User: A lysine on a helix of Holliday junction resolvase stands out at this nanobody's modelled site, with CDR2 gathered around it.

The target is: MKTRSAKNKGKRLQNSVRDILLETFKDQLEPDDIKSTTMGESGEDIQLSPAARKLIPYAFECKNHEKLNIWSALEQAESNSEKGKPVLIFKRNRSKTYAVLEINDFIDLIK

The starting nanobody is: DVQLQASGGGSVQAGGSLRLSCVASQNVSIFLVLGWYRQVPGSQRERVALIVKDETFYAGSVEGRFTISRDNAKNSIYLQMNNLKPEDSAVYYCRAALRSAYWGQGTQVTVSS

The predicted pose of the binder on its target:
């Protein structure tokens, strides 16, 4: 069971990911195309409209924890993925924010 | 720079049809997103129809009545508007986006009762 402080940190991370995506796609998409999922609800942490999913074929799982079991987090990212390639977004206090992709998904980005 | 020229607007009675056209100065196949938007005075511009990577999407208020399409050979996008209603009256703007967005000048559609 997550504390109120842990829920707030997770929500802030989800919102920052939403905001990065909205800024990145501000000329192609509108605010209603990319939303942050309410904490405690199942499914992908970032809700993408059908139009947005064509441009952003990823399913986001966000974790803001001081101690992270990366294997459990990756399993959750995969299990919550509905129509996108899973990506785990994670940070801890005073850290950069990182993205973890399956290696072939990463290679597809750079080829 | 991409220039978009919208045309095909006009006055029509409710239940009628119009076809809007938008001619681009560059090949429309290069864009990730093509679309039509509309605006009534005093309101924000609203999204009507999109093409995103060859797939079409519509606002609920026009689904089943409007069809967006493109013709790459003519560098054009179209909006076929059927069964028009007075609430469809607006200035219609075409839009094309890749890294930046470009807008047409608008074409007026007026639907009378």
């Amino acid at each position: 069971m997550k504390t109120r402080s842990a829920k707030n940190k997770g929500k802030r991370l989800q919102n920052s990911v939403r905001d990065i995506l909205l800024e990145t796609f501000k000329d192609q998409l509108e605010p209603d195309d990319i939303k942050s999922t309410t904490m405690g609800e199942s499914g992908e942490d970032i809700q993408l409209s059908p139009a947005a999913r064509k441009l952003i074929p990823y399913a986001f799982e966000c974790k803001n924890h001081e101690k992270l079991n990366i294997w459990s987090a990756l399993e959750q990212a995969e299990s919550n993925s509905e129509k996108g390639k899973p990506v785990l977004i994670f940070k801890r206090n005073r850290s950069k924010t990182y993205a973890v992709l399956e290696i072939n998904d990463f290679i597809d980005l750079i080829k | 720079d991409v220039q978009l020229q919208a045309s095909g607007g006009g006055s029509v009675q409710a239940g009628g049809s119009l076809r809007l056209s938008c001619v681009a100065s560059q090949n429309v196949s290069i864009f990730l997103v093509l679309g039509w938007y509309r605006q009534v005075p005093g309101s924000q511009r609203e999204r009507v129809a999109l093409i995103v990577k060859d797939e079409t999407f519509y606002a609920g208020s026009v689904e089943g009545r409007f069809t967006i399409s493109r013709d790459n050979a003519k560098n054009s996008i179209y909006l076929q508007m059927n069964n028009l209603k007075p609430e469809d009256s607006a200035v219609y703007y075409c839009r094309a986006a890749l890294r930046s967005a470009y807008w047409g000048q608008g074409t007026q559609v007026t639907v009378s009762s």

How do they meet?

Reply: That lysine is target K54, numbering each chain sequentially rather than by an antibody scheme. Binder CDR2 covers it and neighbouring P50, A51 and L55. CDR1 rests against target L55 and Q28, CDR3 hydrogen-bonds to D27 and Q28, and framework R47 forms a salt bridge with D33. All structures and binding changes here come from computation, not experiment. Each variant makes swaps in the best binder so far, the template.

User: What does L32T do in CDR1?

Reply: Predicted binding is essentially unchanged, so the template stays. Leucine sits against target L55, while the smaller threonine only grazes L55 and Q28, suggesting that this hydrophobic contact is dispensable.

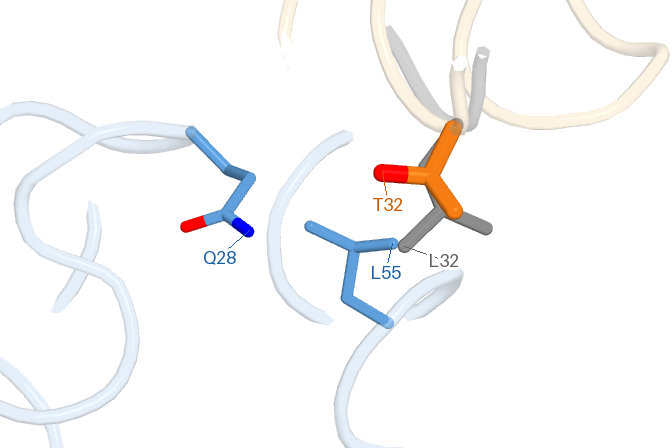
L32T near target Q28 and L55, with the old side chain gray, the new one orange and target residues blue. The close-ups each come from a single predicted structure, whose polar contacts are dashed; the text counts only contacts that most of the models share.

User: What about A97I with A101I in CDR3?

Reply: This variant ranks far worse. Both alanines lightly brush target D27, and A97 also Q28. With isoleucines, the binder has no reliable placement. Added bulk may crowd the loop, though either swap could be responsible.

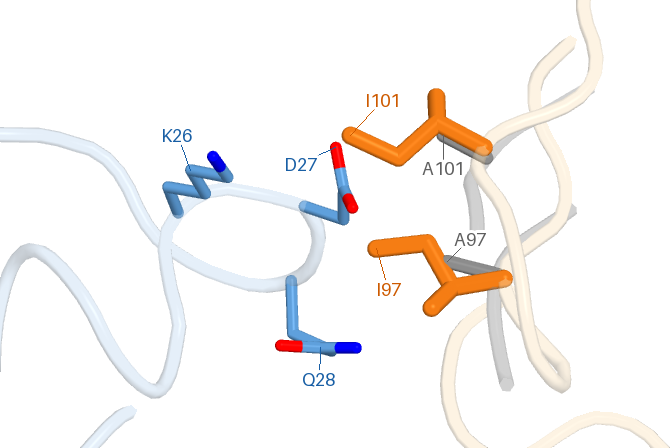
A97I and A101I overlaid on the template's pose, beside target K26, D27 and Q28.

User: And E55K in CDR2 with R95K in CDR3?

Reply: The pair is predicted to be neutral and is not kept. Binder K55 loses glutamate's salt bridge to target K54 but still lies against it, while K95 preserves arginine's hydrogen bond to the D27 backbone. That salt bridge appears optional.

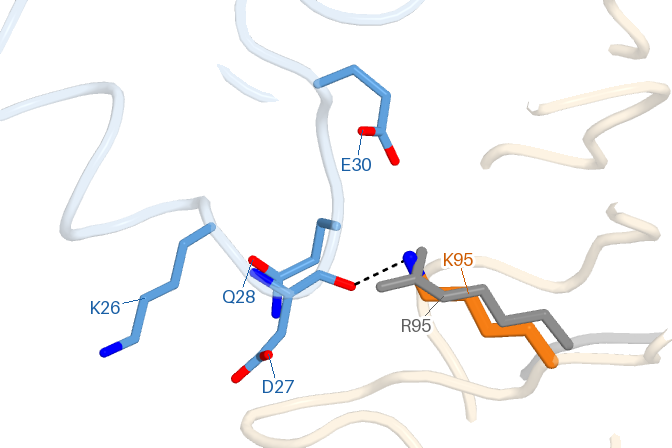
R95K beside target K26, D27, Q28 and E30.

User: How does E55A with F57V fare in CDR2?

Reply: Predicted binding is greatly reduced. In the template, E55 pairs with target K54, and the F57 ring covers P50, A51 and K54. Shrinking both leaves no dependable pose. Since the salt bridge seems expendable, the lost ring is the likelier cause.

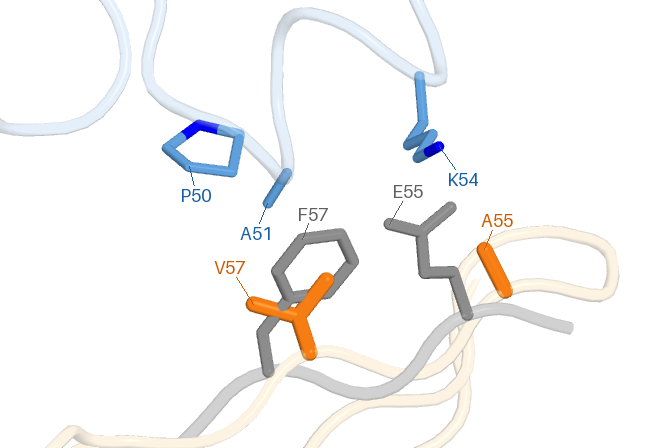
F57V and E55A beside target P50, A51 and K54.

User: What if F57V comes with S100V in CDR3?

Reply: It ranks worse, and its placement is uncertain. Binder S100 only skims target D27, so suspicion again falls on valine replacing the broad ring, although this pair does not isolate it.

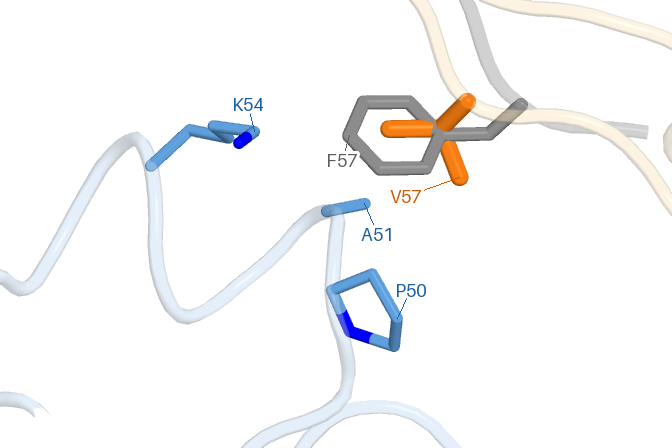
F57V facing target P50, A51 and K54.

User: What happens with L32R, V33W and E55F together?

Reply: They are predicted to be strongly deleterious. The original residues meet target L55, Q28 and K54, respectively, and the variant yields no trustworthy contacts. Tryptophan may be too large for valine's place in CDR1, but the effects cannot be separated.

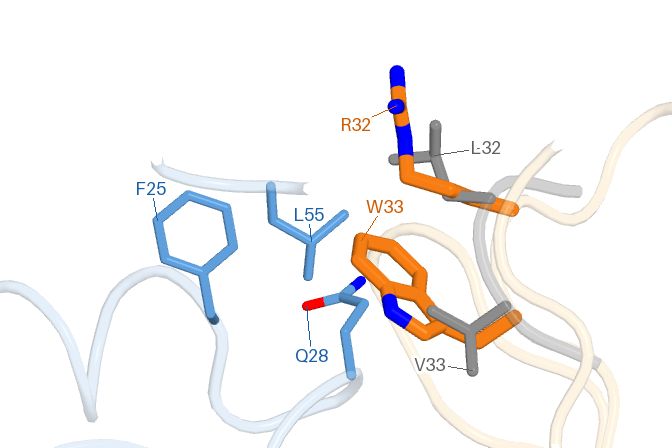
V33W and L32R near target F25, Q28 and L55.

User: And F57A alone?

Reply: It ranks far worse, with no convincing pose. Alanine's methyl group cannot span target P50, A51 and K54 as phenylalanine does. This single swap supports the idea that the ring anchors CDR2 on their nonpolar surfaces.

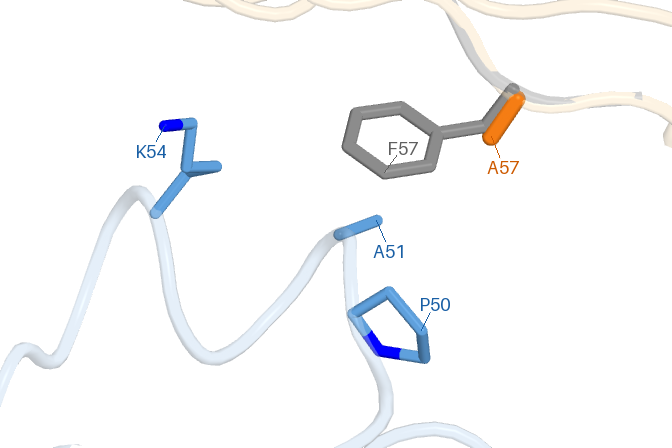
F57A overlaid on the template's pose, beside target P50, A51 and K54.

User: How about L32N with V52L in CDR2?

Reply: Predicted binding is sharply reduced. Binder L32 and V52 both lean on target L55, and V52 also on K54, but the variant cannot be placed reliably. Leucine may overfill valine's space, or polar asparagine may suit L55 poorly.

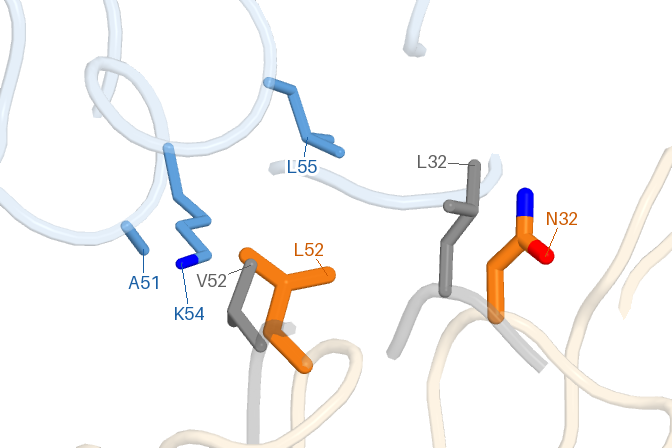
V52L and L32N near target A51, K54 and L55.

User: What do V52E and R95Y do?

Reply: The variant ranks far worse and has no settled pose. Glutamate puts a charge where valine meets hydrophobic target L55, while tyrosine may not reproduce arginine's bond to the D27 backbone. Either could explain the loss.

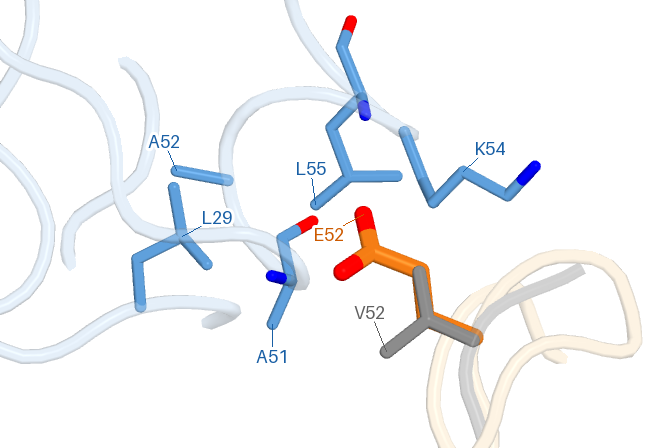
V52E overlaid on the template's pose, among target L29, A51, K54 and L55.

User: What about R99H in CDR3?

Reply: Predicted binding is improved, and this becomes the template. Arginine and histidine both make only glancing contact with target D27 and Q28, so the contacts do not explain the gain.

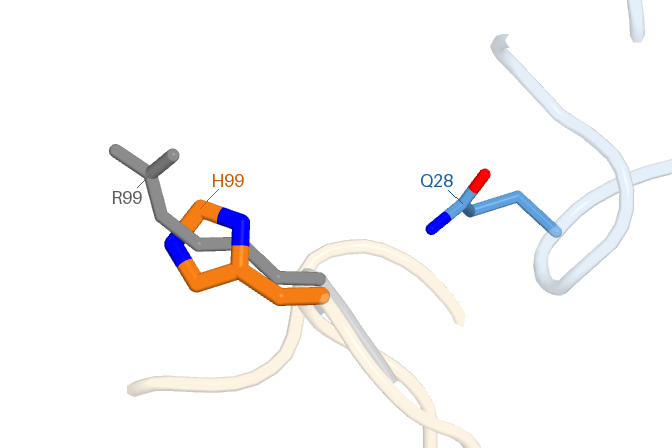
R99H beside target Q28.

User: And A97G, L98V and A101E in that loop?

Reply: This combination is predicted to be highly deleterious. The template's L98 backbone hydrogen-bonds to target Q28, with both alanines close to D27, whereas the variant's placement is unresolved. Glutamate might repel D27, and glycine or valine might alter the loop's shape.

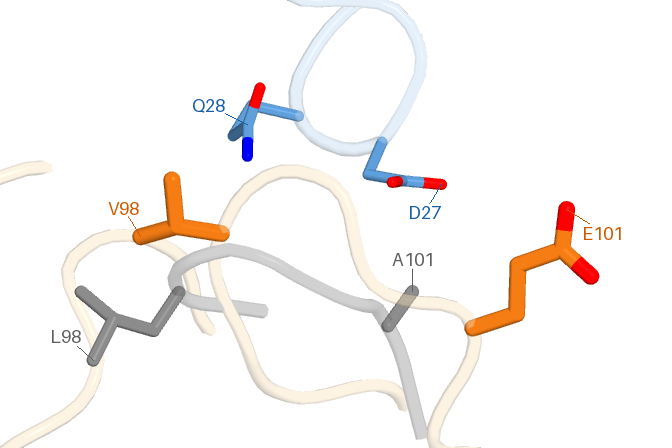
L98V and A101E overlaid on the template's pose, near target D27 and Q28.

User: How do L50Y and E55G fare in CDR2?

Reply: The variant ranks better, and both swaps join R99H in the template. Tyrosine rests against target A51, which leucine hardly reaches, while glycine gives up the K54 salt bridge and most of that contact. Elsewhere, binder Y37 gains a hydrogen bond to target E30, and binder K53 settles against L55. This fuller coverage may explain the gain, but neither swap is isolated.

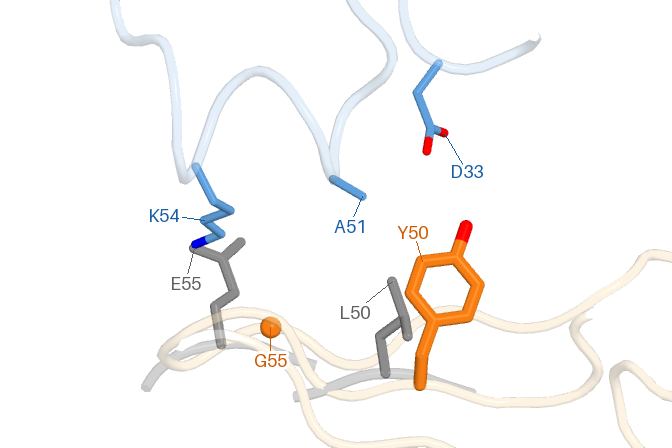
L50Y and E55G near target D33, A51 and K54.

User: What does L98S do?

Reply: Predicted binding stays about level, so the template keeps leucine. The hydrogen bond to target Q28 comes from the binder's backbone and survives with serine, which probably explains the tolerance.

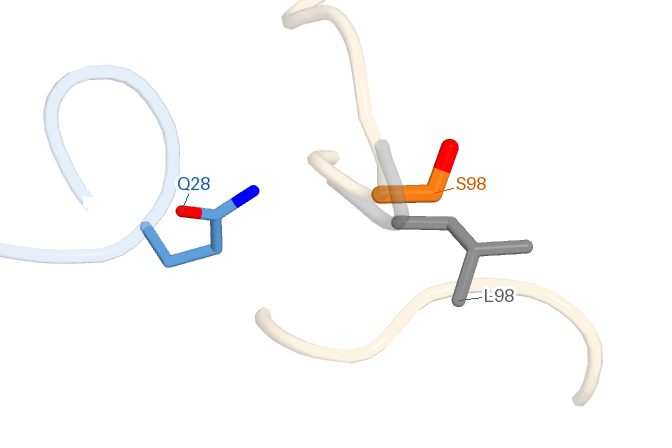
L98S beside target Q28.

User: What about V33I with K53G in CDR2?

Reply: Together they rank far worse, without a credible pose. Binder V33 lies against target Q28, while K53 bonds to the K54 backbone and contacts L55. Glycine removes that side chain and may loosen the loop, though isoleucine could also crowd Q28.

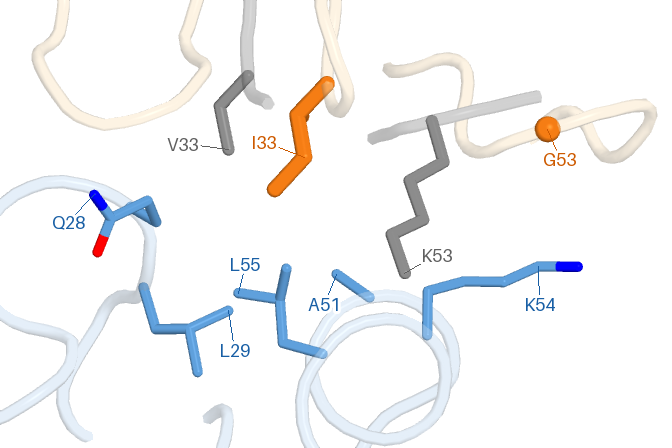
V33I and K53G near target Q28, K54 and L55.

User: And V52A alone?

Reply: Predicted binding is greatly reduced, and the pose becomes uncertain. Valine fits against target K54 and L55, where alanine probably leaves a gap. The leucine and glutamate variants also rank far worse, consistent with a need for both size and chemistry to match.

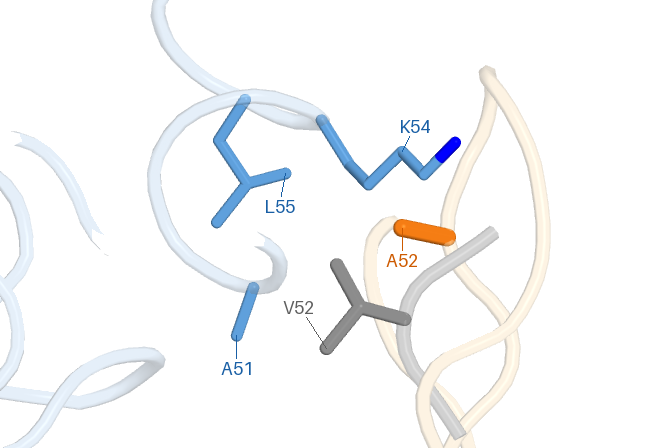
V52A facing target A51, K54 and L55.

User: What happens with L32T, R95K and S100T?

Reply: The trio is predicted to be beneficial and enters the template. Binder T32 touches target L55 more lightly than leucine, K95 keeps the D27 backbone bond, and T100 grazes D27 as serine does. These contacts offer no clear explanation. L32T and R95K appear in neutral variants of an earlier template, but that does not isolate S100T.

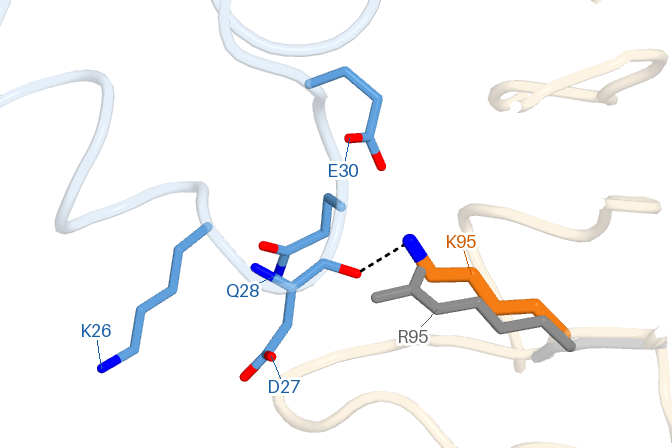
R95K alongside target K26, D27, Q28 and E30.

User: Which design is best overall?

Reply: The one carrying L32T, L50Y, E55G, R95K, R99H and S100T, which ranks far better than the start and has a confidently predicted interface.

Its sequence is: DVQLQASGGGSVQAGGSLRLSCVASQNVSIFTVLGWYRQVPGSQRERVAYIVKDGTFYAGSVEGRFTISRDNAKNSIYLQMNNLKPEDSAVYYCKAALHTAYWGQGTQVTVSS

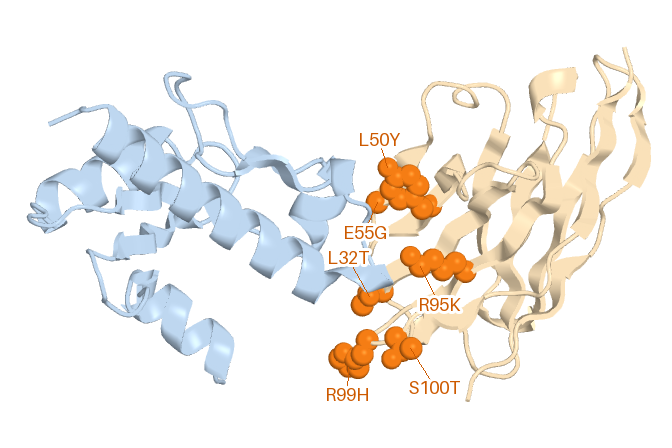
The final complex, with the target pale blue, the binder pale orange and side chains that differ from the start as orange spheres.

User: What does this target want from a binder?

Reply: The predictions favor close, mostly nonpolar coverage of target P50, A51, K54 and L55. That means aromatic rings at binder 50 and 57, valine at 52 and lysine's long chain at 53. Polar partners surround this patch: binder D54 forms a salt bridge with target K54 in the final model, R47 pairs with D33, and Y37 hydrogen-bonds to E30.

Near target D27 and Q28, they favor a compact valine at binder 33, lysine or arginine at 95, a backbone hydrogen bond from 98 and histidine at 99. Positions 32, 55 and 98 tolerate some variation. They argue against shrinking F57 or V52 and, less certainly because the swaps come in groups, against enlarging or charging 52, removing the K53 side chain, or adding bulk at 33, 97 and 101.